Tuning a nanobody against a putative bacterial acetyltransferase

The starting design is a nanobody that rests against its target, a putative bacterial acetyltransferase, mainly through its CDR3 loop and the neighbouring framework face.

Starting nanobody: QVQLVESGGGLVQAGGSLRLSCAASRRTFELYAMAWFRQAPGKEREFVAKIRTSSGSTTYGDSVKGRFTISRDNAEYLVYLQMDSLKPEDTAVYYCAARWFYAGFAGFGDYSYWGQGTQVTVSS

Target: MRLECRPMTPQTPQPLTFDSLDTSSRDAVAELFTRTFTASEGEREGILVGNLASELAGLIDDQEVMAIGARQGDALVGCVIFSHLQFEHASRIFMLSPLAVRTAFQRQGIGSQLIRHGLEELQRRSVAVVVTYGDPAFYGKAGFQPIAPGTIQPPFPLSQPQGWLGCSLMGEPLPALPGRPTCVRPFRNPAYW

Predicted structure:
Amino acid sequence: MRLECRPMTPQTPQPLTFDSLDTSSRDAVAELFTRTFTASEGEREGILVGNLASELAGLIDDQEVMAIGARQGDALVGCVIFSHLQFEHASRIFMLSPLAVRTAFQRQGIGSQLIRHGLEELQRRSVAVVVTYGDPAFYGKAGFQPIAPGTIQPPFPLSQPQGWLGCSLMGEPLPALPGRPTCVRPFRNPAYW
Amino acid sequence: QVQLVESGGGLVQAGGSLRLSCAASRRTFELYAMAWFRQAPGKEREFVAKIRTSSGSTTYGDSVKGRFTISRDNAEYLVYLQMDSLKPEDTAVYYCAARWFYAGFAGFGDYSYWGQGTQVTVSS
């Protein structure tokens, strides 16, 4: 009688999917940001960013906060969050922050894919401009450009004004918007800026 | 363009000390936070310490708190990692890295600039 010892059929890694998240993903989002930033910045920073991401994920809705998740199967491996900036009688403006890709999945273009999916969804929602506060070398590759002085103010004075970047979704130059906007509540701490 | 050059690695006995250096530029000291990472064979890269060179603010990984000290020399644009009470498990390649910084929360991406690494070996 022959015992069958078949080699295990190799499984193709499940492809990545990119979808809008809702508030049911809050714990997965918090875990992703906490672990990713702990690995890169240390535990204190990981906790701080994880709490920020958790608060934002709890506010996901159709109007003020949007998040795109990257999943491999059921596992969340990346997330980008966008939130509204309120200007007086102004075009719809969103801010990209924060962004994480799980450490083992980094340097595979997933961060850029998250941004692209988010910008496409915001464009479908008739958002005119997305801004971000971050490294110009990184976000420049995603189509963000320096904002001309005095055209779009940040919610708070910036420690590194060179990192205030914008991307027009309407095919036109970035508009000049009067006044300083109001950000969503989790970002209303001047020390974050 | 940011260029980072590590030095100071070597062989040291357990319980001993070693100081690593990372040479950077004035622009790096003004615009970037700097960090040390390490990677042992077969393990993921591990955060060791970071310093915001403009303010001197420091953060340490849990495995090195109380034993390692990160510091800066603004005149020579050097960042140091003083490693005391070394253990065999500290054996790794140590990398200097830089990222653009902002006040208040972690950056929007990876460390963009990395040195070549310097080997530290701690014998028992």
């Amino acid at each position: 009688m022959r015992l069958e010892c078949r080699p295990m059929t190799p499984q193709t890694p499940q492809p990545l999917t990119f979808d809008s998240l809702d508030t049911s993903s809050r714990d997965a989002v918090a875990e992703l940001f906490t672990r990713t930033f702990t690995a890169s910045e240390g535990e204190r920073e990981g906790i701080l960013v994880g709490n920020l991401a958790s608060e934002l994920a709890g506010l996901i809705d159709d109007q003020e906060v949007m998040a795109i998740g990257a999943r491999q199967g059921d596992a969340l491996v990346g997330c980008v969050i966008f939130s509204h900036l309120q200007f007086e009688h102004a075009s719809r403006i969103f801010m990209l922050s924060p962004l994480a890709v799980r450490t083992a999945f980094q340097r595979q273009g997933i961060g850029s894919q998250l941004i692209r999916h988010g910008l496409e969804e915001l464009q479908r929602r008739s958002v005119a401009v997305v801004v971000t506060y971050g490294d110009p070398a990184f976000y420049g590759k995603a189509g963000f450009q320096p904002i001309a002085p005095g055209t779009i103010q940040p919610p708070f004075p910036l420690s590194q004004p060179q990192g205030w970047l914008g991307c027009s979704l309407m095919g036109e130059p970035l508009p000049a918007l009067p006044g300083r906007p109001t950000c969503v509540r989790p970002f209303r701490n001047p020390a974050y800026w | 363009q940011v260029q980072l050059v590590e030095s100071g690695g070597g062989l040291v006995q357990a319980g001993g000390s070693l100081r690593l250096s990372c040479a950077a530029s004035r622009r790096t000291f003004e615009l970037y936070a700097m960090a040390w990472f390490r990677q042992a064979p077969g393990k993921e890269r591990e955060f060791v310490a970071k310093i915001r060179t403009s303010s001197g603010s420091t953060t340490y990984g849990d495995s090195v708190k109380g034993r390692f000290t990160i510091s800066r020399d603004n005149a020579e644009y050097l960042v140091y990692l003083q490693m005391d009470s070394l253990k065999p498990e500290d054996t790794a390649v140590y990398y200097c890295a830089a990222r653009w910084f902002y006040a208040g929360f972690a950056g929007f991406g990876d460390y963009s600039y990395w040195g070549q690494g310097t080997q530290v070996t701690v014998s028992s």

Numbering runs sequentially along each chain, not by an antibody scheme. Binder Phe37, Phe47 and Tyr111 gather around target Ser40, while binder Lys50 and Arg99 form salt bridges with target Glu41. In CDR3, Trp100 and Phe101 lie against target Gln160, and Phe105 against target Phe187 and Tyr192. All complexes here are models, and all binding outcomes are predictions drawn from them. Each variant is compared with its parent, the best design so far.

1. Arginine 99 to glutamate, with glycine 107 to lysine, sends computed binding down. Lys107 gains a salt bridge to target Glu41, but position 99 now confronts that carboxylate with a like charge, which probably outweighs the gain.

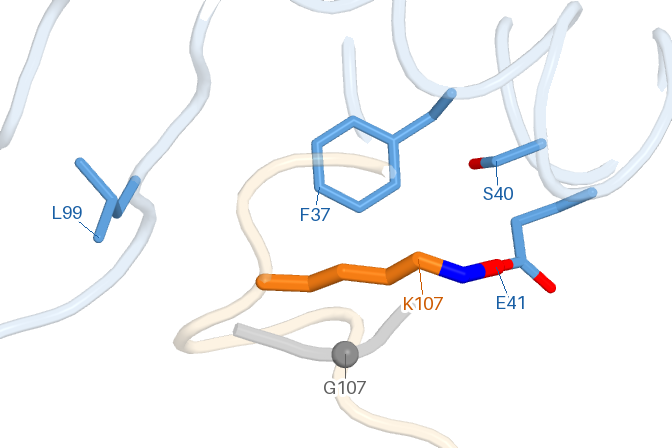
Glycine 107 to lysine near target Phe37 and Glu41, with the old residue gray, the new one orange and target residues blue. Throughout, dashed lines are the polar contacts of just the one model drawn; only those that persist from model to model count as bonds in the text.

2. Phenylalanine 101 to lysine and phenylalanine 105 to tyrosine leave computed binding about level. The pose shifts, with Lys101 reaching target Tyr133 and Trp193, and Tyr105 trading target Phe187 and Tyr192 for a site where it hydrogen-bonds to target Glu45. The exchange seems even, and the parent stays.

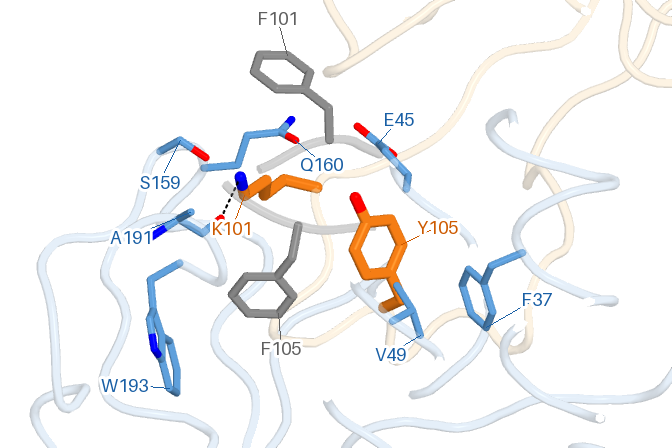
Phenylalanine 105 to tyrosine and phenylalanine 101 to lysine, overlaid in the new pose, with target Glu45, Gln160 and Trp193.

3. With leucine 31 to methionine and tyrosine 111 to aspartate, the variant is inferior by the score. Position 31 stays peripheral, but position 111 gives up its hydrogen bond to target Glu41 and moves to target Phe138 in an altered pose. A short acid is probably a poor substitute for a ring beside that glutamate.

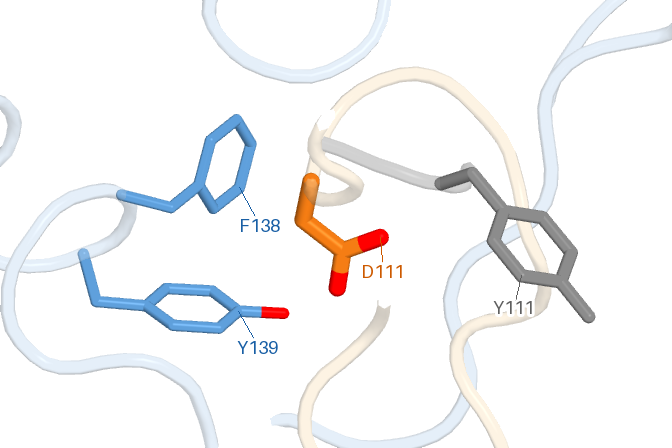
Tyrosine 111 to aspartate, overlaid in the new pose, with target Phe138 and Tyr139.

4. Glycine 104 to valine and phenylalanine 108 to alanine raise computed binding, and both are carried forward. The nanobody resettles, with Val104 against target Leu52 and Tyr192. Position 108 leaves target Pro98 and makes backbone hydrogen bonds to target Leu99 and Gln106. Removing the ring may let the main chain approach, though either mutation could be responsible.

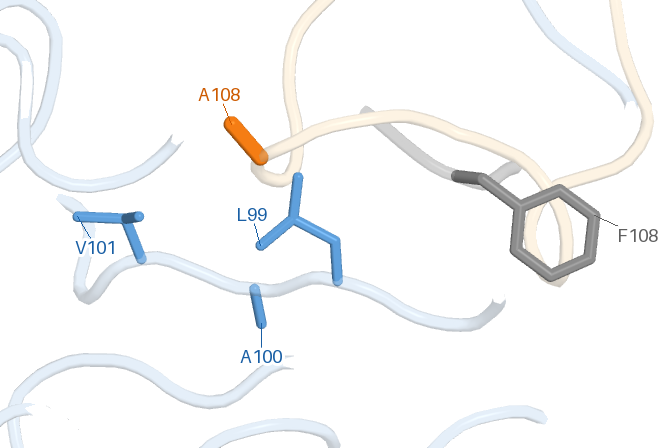
Phenylalanine 108 to alanine, overlaid in the new pose, with target Leu99, Ala100 and Val101.

5. Arginine 27 to threonine, glycine 107 to isoleucine, aspartate 110 to glycine and serine 112 to glutamine together lower computed binding. Ile107 finds target Phe138 and Tyr139, but Asp110's salt bridge to target Arg107 and Ser112's hydrogen bond to target Asp135 disappear. Position 27 stays clear of the interface, and the other effects cannot be separated.

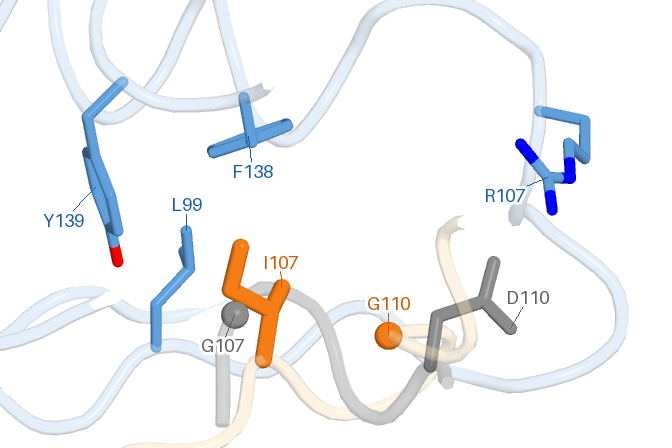
Glycine 107 to isoleucine and aspartate 110 to glycine, with target Arg107, Phe138 and Tyr139.

6. The variant with phenylalanine 101 to leucine, tyrosine 102 to aspartate, glycine 109 to alanine and serine 112 to phenylalanine is inferior by the score. Leu101 covers less surface, Asp102 only grazes target Tyr192, and Phe112 loses the hydrogen bond to target Asp135. Ala109's new packing against target Thr36 and Phe37 apparently cannot compensate.

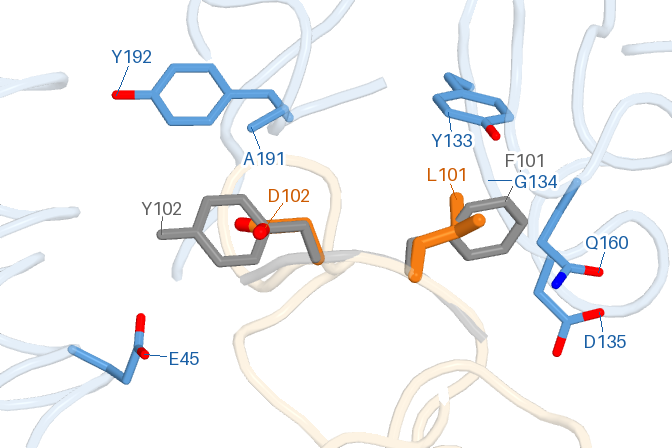
Phenylalanine 101 to leucine and tyrosine 102 to aspartate, with target Tyr133, Gln160 and Tyr192.

7. Phenylalanine 105 to aspartate, paired with alanine 108 to threonine, sends computed binding sharply down. The variant cannot be placed reliably, so its contacts are unknown. In the parent, Phe105 sits among target Tyr133, Phe187, Tyr192 and Trp193, where burying a charge would plausibly be costly.

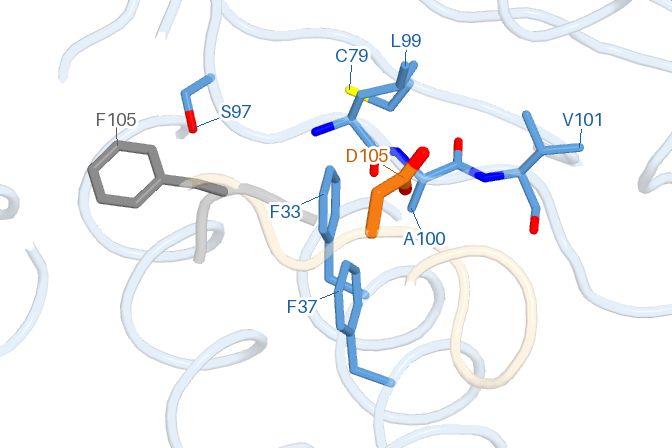
Phenylalanine 105 to aspartate, laid onto the parent's pose, with target Phe37, Ser97 and Leu99.

8. After threonine 59 to serine, phenylalanine 101 to leucine and alanine 103 to valine, computed binding is essentially unchanged. Val103 extends to target Glu45 and Val49, while Leu101 loses target Asp135 and Gly163, and polar links to target Gln106 and Arg107 lapse. These changes appear to cancel, and none is kept.

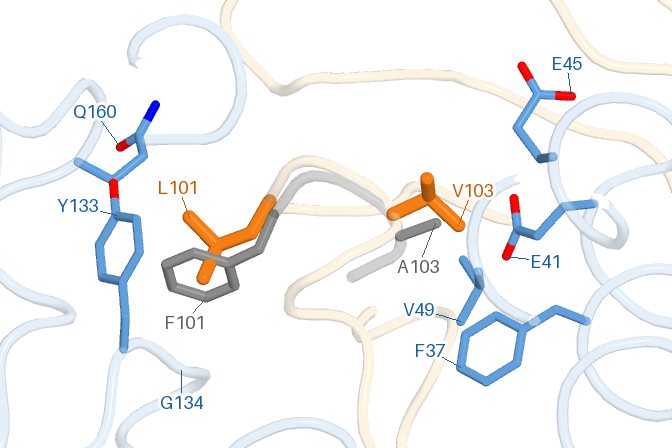
Alanine 103 to valine and phenylalanine 101 to leucine, with target Glu45, Val49 and Tyr133.

9. Arginine 27 to glycine, phenylalanine 105 to alanine, alanine 106 to tyrosine and tyrosine 111 to phenylalanine give a variant far inferior by the score. Ala105 still meets target Phe187 and Trp193, and Tyr106 moves to target Tyr133. Phe111 lacks the hydroxyl to bond with target Glu41, and binder Lys50 loses a salt bridge to target Glu45. A looser hold on this acidic patch may contribute.

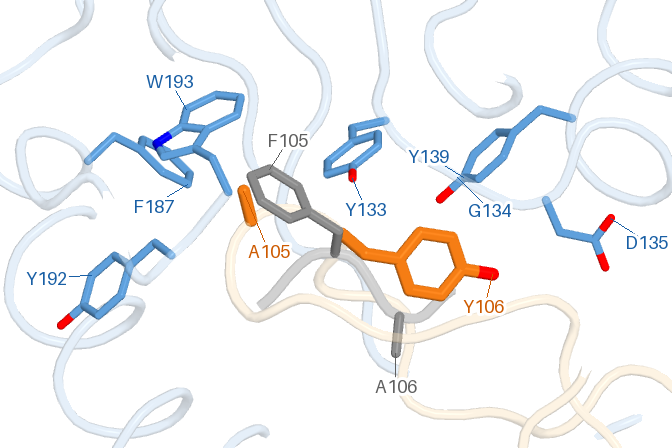
Phenylalanine 105 to alanine and alanine 106 to tyrosine, with target Tyr133, Phe187 and Trp193.

10. Alanine 103 to proline and valine 104 to proline make little difference by the score, so the parent stands. Pro103 meets target Tyr133, while Pro104 surrenders the packing against target Leu52 and Tyr192 and the backbone bond to target Ser97. Binder Phe105 takes over the Leu52 contact, perhaps cushioning the loss.

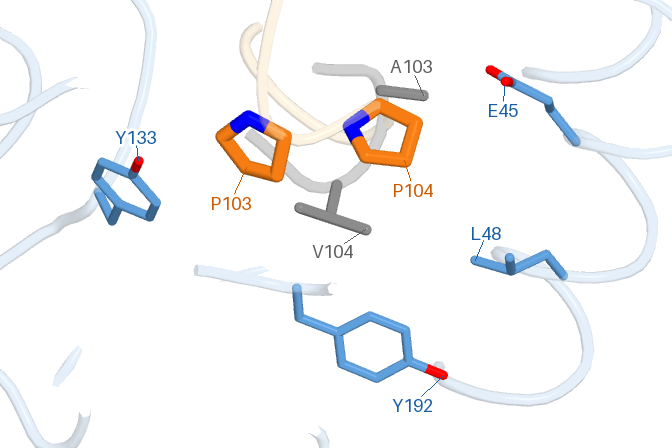
Valine 104 to proline and alanine 103 to proline, overlaid in the new pose, with target Glu45, Leu48 and Tyr133.

11. With alanine 103 to leucine, valine 104 to asparagine and glycine 109 to histidine, computed binding goes down. In a shifted pose, Leu103 reaches target Leu52 and Asn104 hydrogen-bonds to target Ser97 and Thr132, but binder Phe105 loses target Tyr133 and Phe187. The new polar bonds may not repay the cost of stripping water from them.

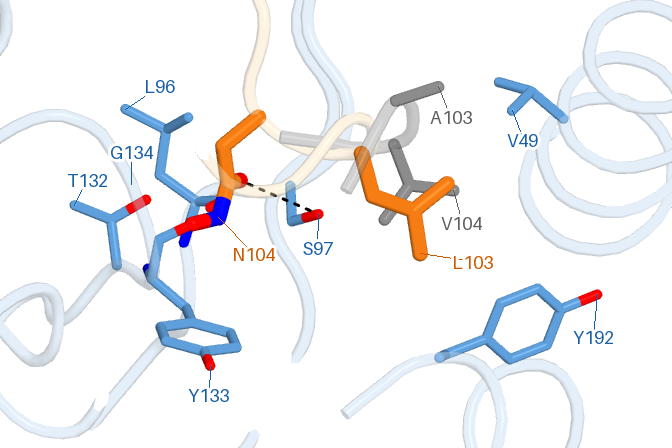
Valine 104 to asparagine and alanine 103 to leucine, overlaid in the new pose, with target Val49, Ser97 and Thr132.

12. Valine 104 to arginine with phenylalanine 105 to alanine is superior by the score and becomes the parent. The pose adjusts so that Arg104 lays its aliphatic stem along target Leu48, Val49 and Tyr192 and pairs its charge with target Glu45. Both new residues bond to the backbone of target Tyr192. Since Ala105 also appears in variant 9, its value seems to depend on its neighbours; here it may make room for arginine.

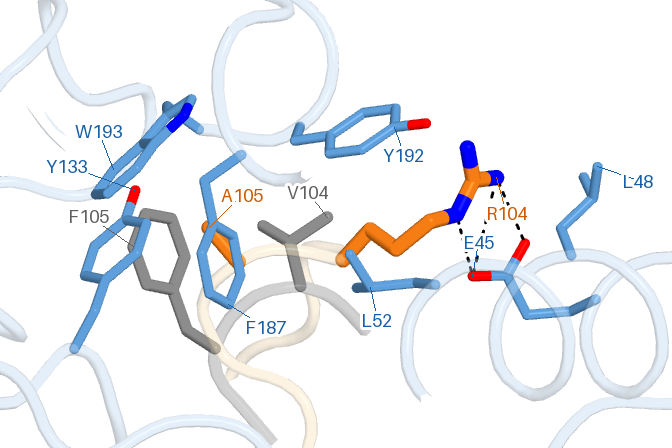
Phenylalanine 105 to alanine and valine 104 to arginine, overlaid in the new pose, with target Glu45, Leu48 and Tyr192.

13. Serine 55 to aspartate, tryptophan 100 to leucine, alanine 106 to glycine and glycine 107 to alanine push computed binding up, and all are kept. Leu100 sheds tryptophan's broad packing, but binder Phe101 takes over target Gly134, Asp135 and Gly163. Gly106 makes a backbone bond to target Ser97, and Ala107 does so with target Tyr133 and Tyr139, suggesting a better-seated loop. Asp55 makes no lasting contact.

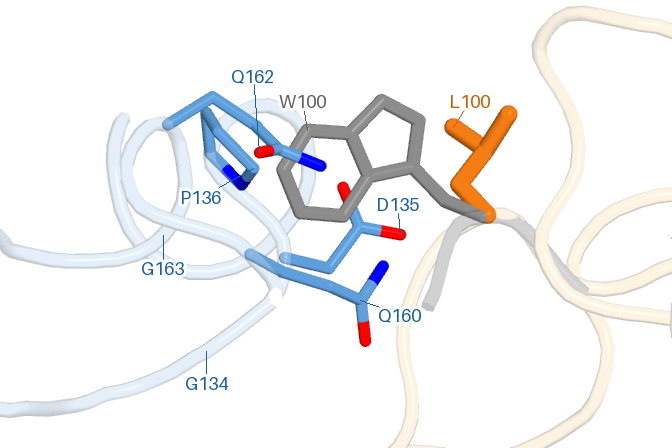
Tryptophan 100 to leucine, with target Gly134, Asp135 and Gln160.

14. On changing tyrosine 32 to threonine, tyrosine 102 to methionine and aspartate 110 to glycine, computed binding drops steeply. Met102 loses the ring's packing against target Phe37, Glu41 and Glu45, along with the hydrogen bond to Glu45. Gly110 forfeits the salt bridge to target Arg107, and the pose moves. Position 32 is marginal either way, so the other mutations are likelier causes.

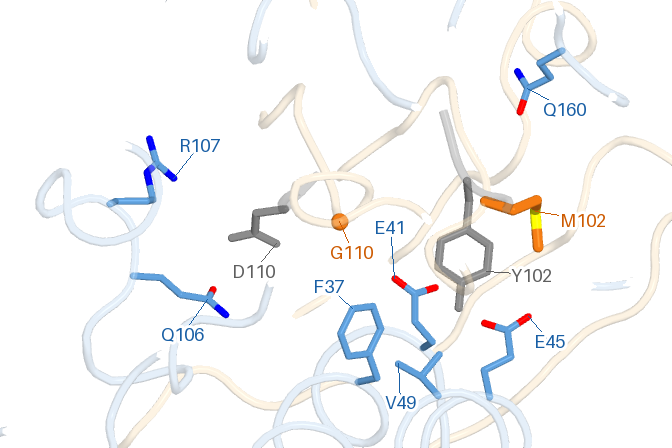
Tyrosine 102 to methionine and aspartate 110 to glycine, overlaid in the new pose, with target Glu41, Glu45 and Arg107.

15. Lysine 50 to arginine, aspartate 110 to leucine and serine 112 to aspartate lift computed binding, making this variant the parent. Arg50 keeps the salt bridge to target Glu41 and adds a bond to its backbone. Leu110 exchanges the charge pair with target Arg107 for hydrophobic contact with target Phe138, which glycine could not offer. These gains presumably outweigh placing Asp112 beside the like-charged target Asp135.

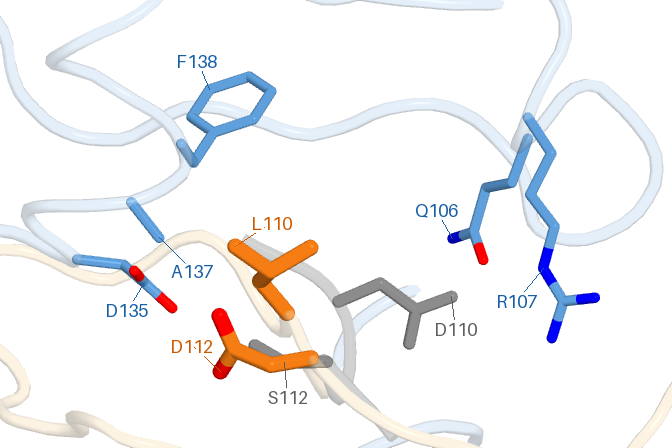
Aspartate 110 to leucine and serine 112 to aspartate, with target Arg107, Asp135 and Phe138.

16. Arginine 50 to asparagine plus arginine 104 to glycine is far inferior by the score. No dependable pose emerges. The parent's arginines pair with target Glu41 and Glu45, so removing both probably releases that acidic patch, though their separate contributions are unknown.

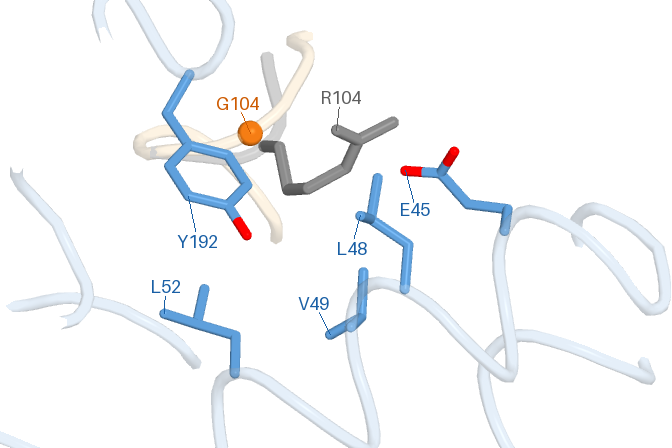
Arginine 104 to glycine, with target Glu45, Leu48 and Tyr192.

The best design is variant 15, which accumulates the mutations of variants 4, 12, 13 and 15. Its computed binding is far above that of the start, and its interface is modelled with confidence.

Final nanobody: QVQLVESGGGLVQAGGSLRLSCAASRRTFELYAMAWFRQAPGKEREFVARIRTSDGSTTYGDSVKGRFTISRDNAEYLVYLQMDSLKPEDTAVYYCAARLFYARAGAAGLYDYWGQGTQVTVSS

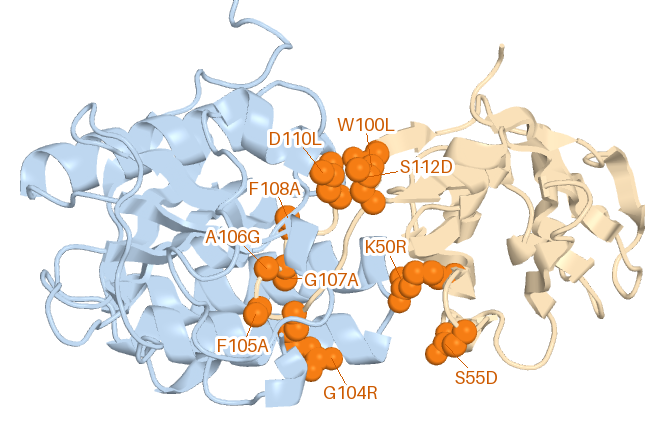
The whole final complex, with the target pale blue, the binder pale orange and side chains that differ from the start as orange spheres.

The predictions favor a binder that meets target Glu41 and Glu45 with positive charges and hydrogen-bond donors: arginines at 50, 99 and 104, and tyrosine at 102. Around these they favor nonpolar packing, with binder Phe37 and Phe47 at target Ser40, Phe101 against target Tyr133 and Gln160, and Leu110 on target Phe138. Alongside Arg104, small residues at binder positions 105 to 108 appear to let the main chain bond to target Ser97, Leu99 and Tyr192.

The predictions disfavor acids at binder positions 99, 102, 105 and 111, glycine at 110, and removing Arg50 and Arg104 together. Extra contacts alone do not ensure better computed binding, and because the mutations come in groups and the loop often resettles, each preference is an inference tied to its surrounding sequence.